The starting design was a 114-residue nanobody (VHH) that sat with all three CDRs against the strands and loops of its target, a cupin domain-containing protein from Burkholderiales. Every structure and outcome here reflects a computed view of the interface, not a laboratory measurement.

Target: MKNDSSKKGIECITRMATGVGRVVVPEVPADTPQPWIEKEWRVAERPAGRFYGGSWAGEVGRLPIEYTFDEFCFMLSGRVALVDQGGGRVEFGAGDAFHVAKGFVGEWLTLEPASKHFVIVE

Starting nanobody: QVQLQESGGGLVQAGGSLRLSCAASGSIYSIDSMGWYRQAPGKQREFVAISATYYIFYAGSVKGRFTISRDNAKNTVYLQMNSLEPEDTAVYYCNVKYDGKDYWGQGTQVTVSA

Computed backbone of the complex, before any changes:
Amino acid sequence: MKNDSSKKGIECITRMATGVGRVVVPEVPADTPQPWIEKEWRVAERPAGRFYGGSWAGEVGRLPIEYTFDEFCFMLSGRVALVDQGGGRVEFGAGDAFHVAKGFVGEWLTLEPASKHFVIVE
Amino acid sequence: QVQLQESGGGLVQAGGSLRLSCAASGSIYSIDSMGWYRQAPGKQREFVAISATYYIFYAGSVKGRFTISRDNAKNTVYLQMNSLEPEDTAVYYCNVKYDGKDYWGQGTQVTVSA
């Protein structure tokens, strides 16, 4: 007997929280300033999906980044900054929400141990 | 349960170009990273390029000549190799990191003649 794959009830609803979702510890370039410590918990993933979301936590550090997707970030704790290739800088702390558009190139700085919820649109 | 299909290798003269591609299939969701490594005869496999969620990174020997790109909707990674040199001759392997595991393709031969 085939199950109906359409979700219609509360099983369509997933909590977003640190520790909830598929654990991802991203690989980083060999020359990344050390230490770089972060973890993601991904939810709402689909095969060949257009988006996913989740939670992220990271320790103080910096990482060169390039966005090939849009990301919406909702800061829960700590402080972060994004620095473009020309030295332009924006900072965000707990309670801030921001969007990073596809095409951004620069660095992500975790200024204090931080956490966020996020949605990536591909 | 991730299967990788590489293509695009071949023979080319120095200064030429090739484009490799690698498609991942199976029961997979958002892939952690996709990349390229290479192995010349008698040498260890070495890093070439990687496209992860938030970064693209190149080995120094290929930076400026090779470009990695990725189509997440197709779970496919590409390597555009320009200004090829005889030293680029190797078997090129696709690598996918998914759910804490590494997956490797069978490799595709790239040969650059003087």

Residues were numbered sequentially along each chain, without an antibody numbering scheme. In the binder's CDR1, Ser30 hydrogen-bonded to target Arg22, Arg42 and Glu45. Binder Asp32 and Asp99 formed salt bridges with target Arg22, as did binder Lys97 with target Glu27. CDR2 placed Tyr54 against the target loop around Tyr67, and Tyr55 and Phe57 against the loop around Pro29. Each mutant was built on and compared with the incumbent, the best design up to that point.

Tyr54Asp in CDR2 caused predicted binding to deteriorate sharply. The tyrosine had rested against target Ile65, Tyr67 and Phe69, hydrogen-bonded to Glu71 and paired its backbone with that of Glu66. The mutant could not be placed reliably, but aspartate probably gave up the packing while bringing a negative charge toward target Glu71.

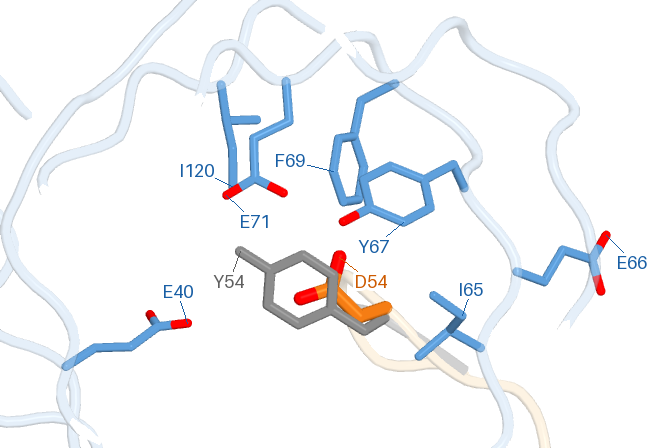
Tyr54Asp overlaid on the incumbent's pose near target Tyr67, Phe69 and Glu71, with the old side chain gray, the new one orange and target residues blue. In every panel, a dashed line is a polar contact in that particular model; the description keeps to bonds found in a majority of the models.

Under Ser30Glu in CDR1, predicted affinity went down, and the pose became uncertain. Serine had made its hydrogen bonds while lying against target Tyr52. Glutamate may have been too long for that space, or repelled by target Glu45 despite the nearby arginines.

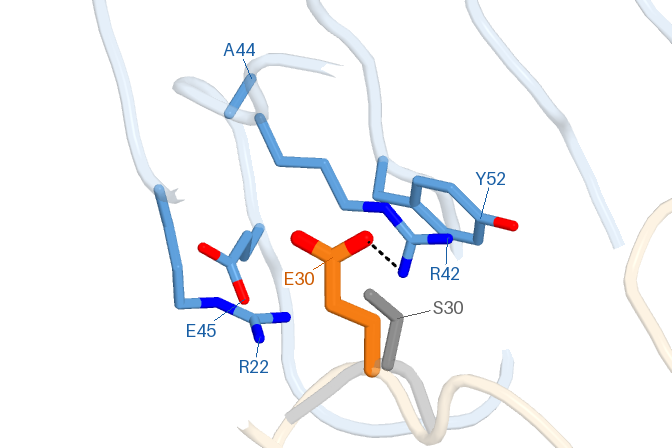
Ser30Glu with target Arg22, Arg42, Glu45 and Tyr52.

Following Tyr29Arg in CDR1, the complex showed essentially unchanged modelled binding. Tyrosine had lain along target Glu45, Arg46 and Pro47. Arginine kept contact with Glu45 and formed a salt bridge to it, and binder Ser30 gained a backbone hydrogen bond to target Arg42. Reduced packing and the proximity of positively charged target Arg22 plausibly offset these gains. The mutation was not kept.

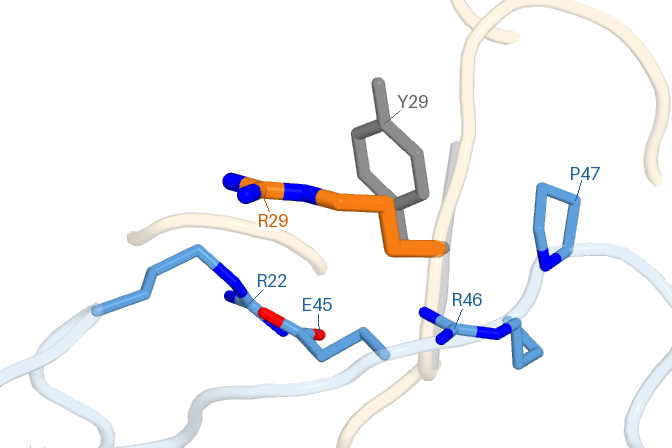
Tyr29Arg with target Arg22, Glu45, Arg46 and Pro47.

After Asp32Gln in CDR1, computed binding was worse than that of the incumbent. Aspartate had paired with target Arg22 and touched Val24. No dependable pose emerged, but a neutral amide could not have preserved the salt bridge, which likely mattered.

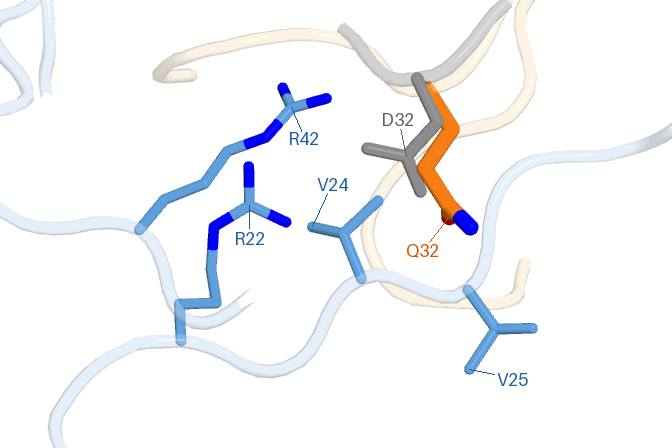
Asp32Gln with target Arg22, Val24 and Arg42.

For Ile31Asp, also in CDR1, the prediction was a large deterioration in binding. Isoleucine had only grazed target Arg42, and the mutant's placement was unresolved, so the contacts did not explain the loss. The hydrophobic side chain may have supported the loop's own shape.

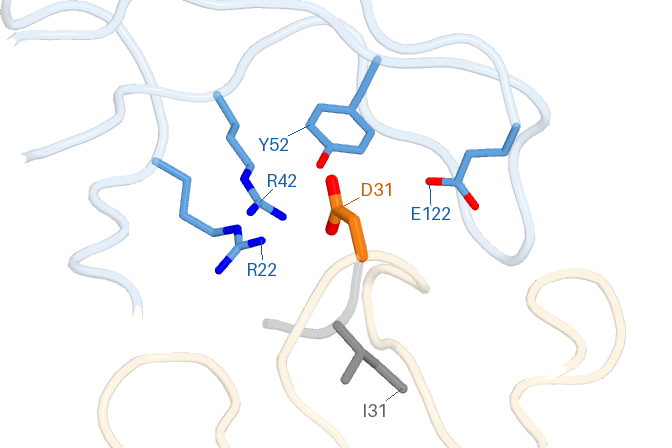
Ile31Asp overlaid on the incumbent's pose near target Arg22, Arg42 and Tyr52.

Under Ala52Lys in CDR2, expected affinity fell. Alanine had made only marginal contact with target Glu27. Lysine could in principle pair with that glutamate, yet the mutant had no well-defined pose, perhaps because there was little room for a long side chain.

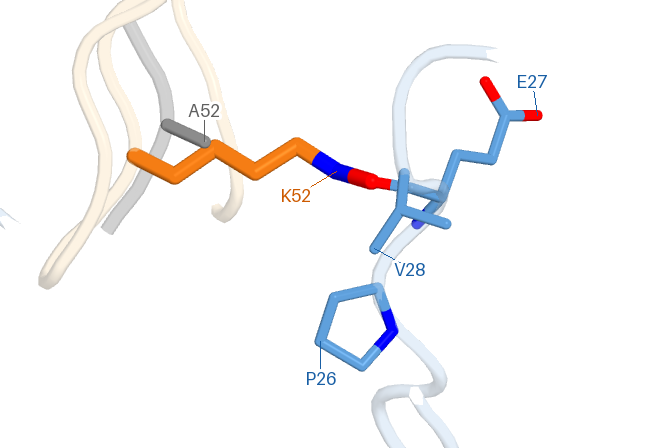
Ala52Lys with target Pro26, Glu27 and Val28.

Following Ile28Phe in CDR1 together with Ala52Glu in CDR2, the complex showed severely impaired predicted binding and no reliable geometry. The original residues had brushed target Pro47 and Glu27, respectively. Crowding at position 52 would fit both this result and the lysine result, and charge repulsion may have added to it, but neither mutation was tested alone.

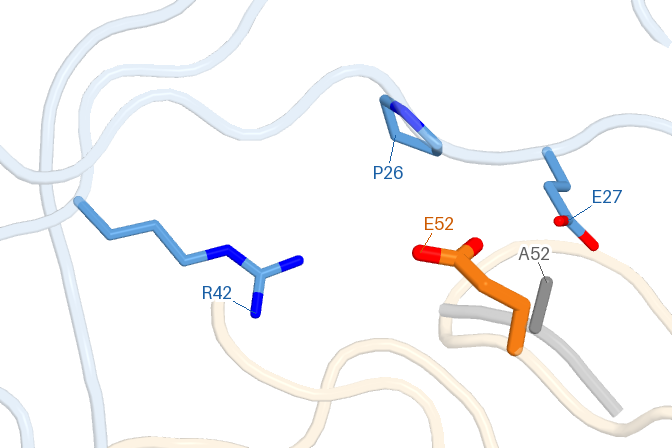
Ala52Glu with target Pro26, Glu27 and Arg42.

After Ser30Asp in CDR1 and Ile50Val in CDR2, modelled binding was weaker than the incumbent's, with the pose in doubt. Ile50 had scarcely reached target Glu27, whereas Ser30 had made a network of hydrogen bonds. Disruption of that network would be consistent with Ser30Glu, although a cost from the valine could not be excluded.

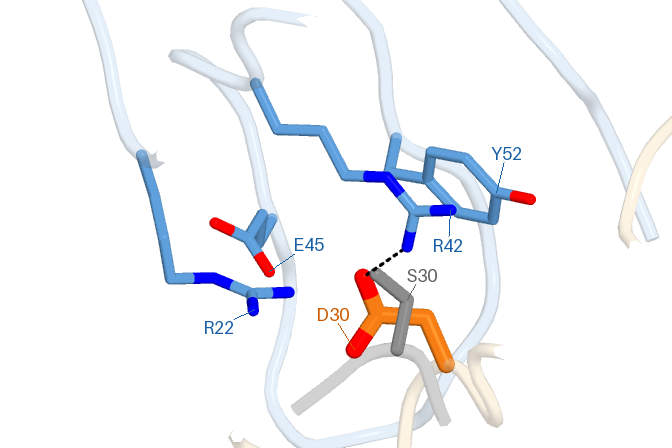
Ser30Asp with target Arg22, Arg42, Glu45 and Tyr52.

With Lys97His in CDR3, predicted binding deteriorated greatly. Lysine had lain against target Glu27 and formed a salt bridge with it. Histidine, shorter and mostly uncharged at neutral pH, presumably could not replace it, though the mutant's contacts could not be assigned.

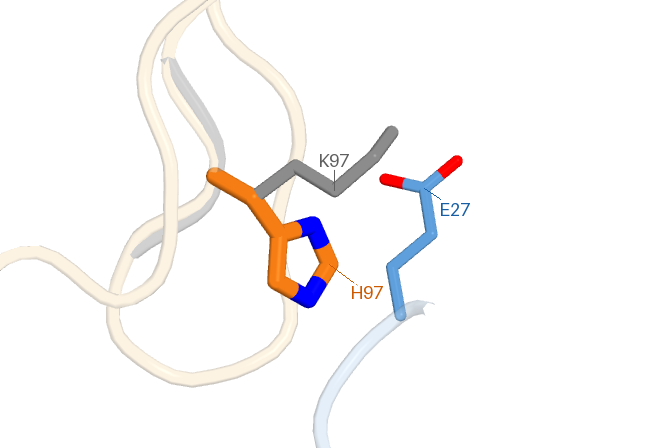
Lys97His overlaid on the incumbent's pose beside target Glu27.

Under Asp32Arg in CDR1 combined with Ile50Asn in CDR2, computed affinity went down, and no trustworthy pose was obtained. The first mutation reversed the charge facing target Arg22, and the second made a hydrophobic residue near target Glu27 polar. Losing the salt bridge was a plausible cause, as with Asp32Gln, but the two effects were not separated.

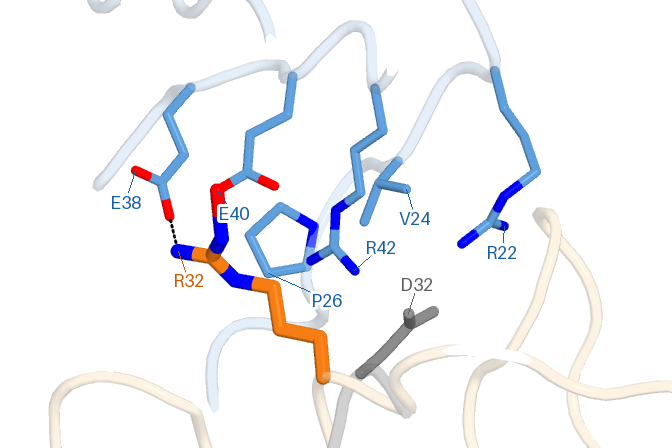
Asp32Arg with target Arg22, Val24, Glu40 and Arg42.

Following Tyr98Arg in CDR3, the complex was predicted to bind less well. The aromatic ring had rested against target Arg22. Arginine would have set one positive charge beside another, a likely penalty, although the mutant's position remained uncertain. The starting design was still the incumbent.

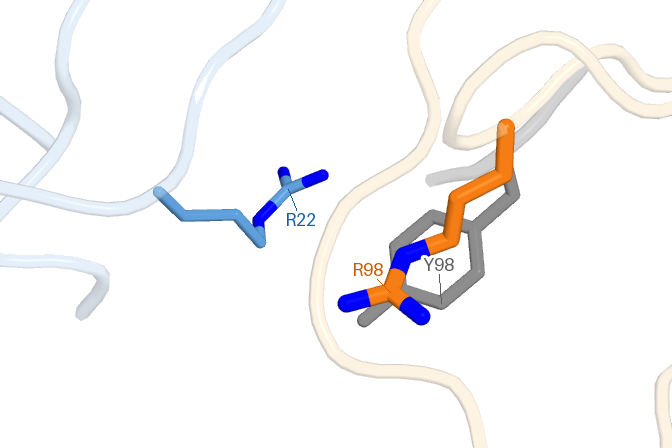
Tyr98Arg with target Arg22.

After Ile56Arg in CDR2, predicted binding was better than that of the incumbent. Isoleucine had hardly contacted target Glu66, whereas arginine formed a salt bridge with it, the probable source of the gain. Binder Ser30 also acquired a backbone hydrogen bond to target Arg42. This mutant became the incumbent.

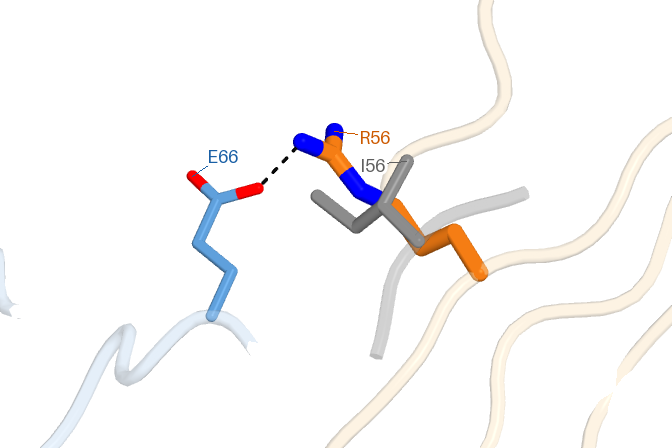
Ile56Arg with target Glu66.

With Tyr54Arg added in CDR2, modelled binding improved. Arginine lost the contact with target Ile65 but retained the backbone bond to Glu66 and the packing against Tyr67 and Phe69. It also formed salt bridges with target Glu40 and Glu71, which apparently outweighed its closeness to Lys116. Binder Phe57 gained contact with target Val28. An acidic site would account for the opposite effects of arginine and aspartate here. The mutation was carried forward.

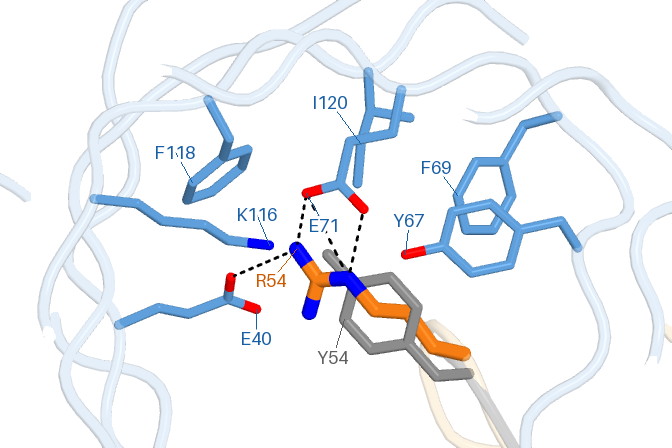
Tyr54Arg with target Glu40, Tyr67, Phe69, Glu71 and Lys116.

Under Tyr55Arg in CDR2, predicted affinity went up. In the incumbent, this tyrosine lay against target Pro26 and Leu63. Arginine kept the Leu63 contact, hydrogen-bonded to the backbone of target Glu27 and formed a salt bridge with Glu38, suggesting that positive charge suited this site too. Elsewhere, binder Ile50 and Phe57 settled against target Glu27, and binder Arg56 against target Glu66. Binder Phe47 lost contact with target Pro29, and binder Asp102 no longer sat near the like charge of target Glu27. The mutation was retained.

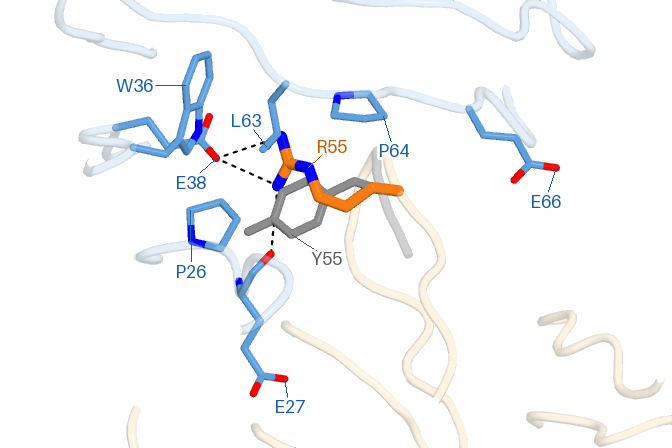
Tyr55Arg with target Pro26, Glu27, Glu38 and Leu63.

Following Arg54Lys in CDR2, the complex showed impaired computed binding. Lysine preserved the backbone bond, the aromatic contacts and the salt bridge to target Glu71, and it touched Ile65. However, it lost the bridge to target Glu40 while remaining close to Lys116. Arginine's broader guanidinium group seemed better able to span both glutamates, and Arg54 stayed.

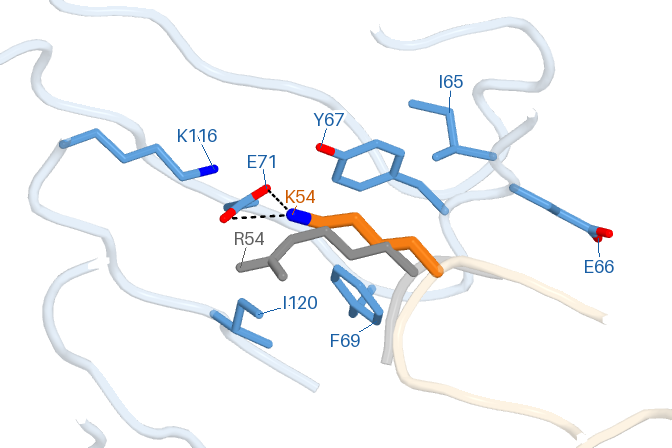
Arg54Lys with target Ile65, Tyr67, Phe69, Glu71 and Lys116.

After Tyr29Leu in CDR1 and Arg56Gln in CDR2, predicted binding surpassed that of the incumbent. Leucine covered target Glu45, Arg46 and Pro47, as tyrosine had. Glutamine gave up the salt bridge to target Glu66 and only skimmed that residue and Thr68. These contacts did not explain the improvement, and neither mutation could be credited alone. Both were kept.

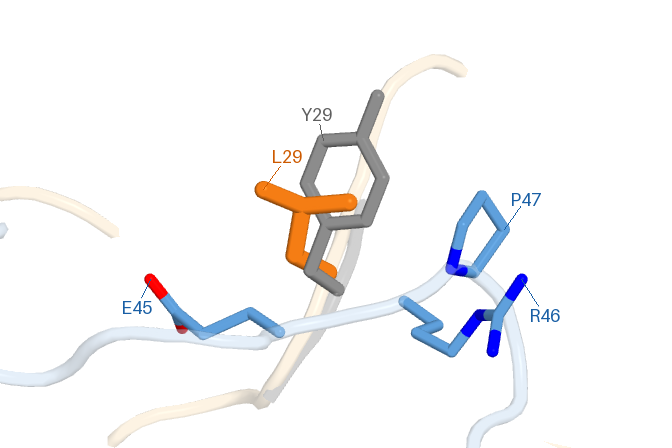
Tyr29Leu with target Glu45, Arg46 and Pro47.

The best design overall carried Tyr29Leu, Tyr54Arg, Tyr55Arg and Ile56Gln. It had a confidently modelled interface and was predicted to bind far better than the starting nanobody.

Final nanobody: QVQLQESGGGLVQAGGSLRLSCAASGSILSIDSMGWYRQAPGKQREFVAISATRRQFYAGSVKGRFTISRDNAKNTVYLQMNSLEPEDTAVYYCNVKYDGKDYWGQGTQVTVSA

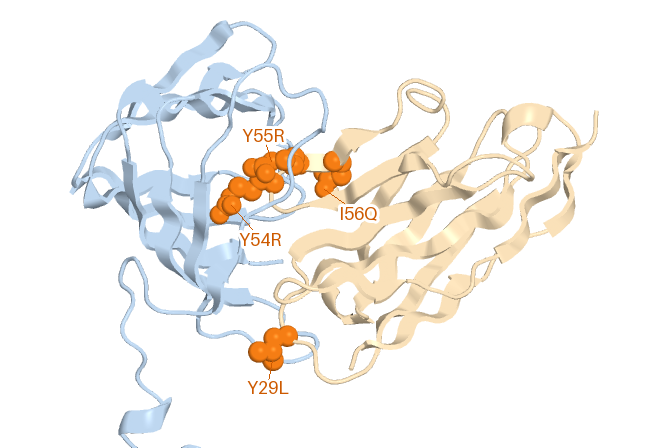
The final complex, with the target pale blue, the binder pale orange and side chains that differ from the start as orange spheres.

Taken together, the predictions favored a binder that matched the target's charges locally. In CDR2 they favored arginine at position 54, bridging target Glu40 and Glu71 beside Tyr67 and Phe69, and arginine at position 55, reaching target Glu38. They also favored keeping binder Lys97 opposite target Glu27. Around target Arg22, the preferred binder residues were the small, hydrogen-bonding Ser30, the acidic Asp32 and the aromatic Tyr98, accompanied by Asp99, which was never varied. Binder positions 29 and 56 were more permissive: leucine and glutamine served well together, without a salt bridge to target Glu66.

The predictions disfavored aspartate at binder positions 31 and 54, lysine in place of Arg54, histidine at 97, arginine at 98 and loss of the negative charge at 32. Acidic residues at 30 and long, charged residues at 52 also appeared best avoided, although part of that evidence came from double mutants.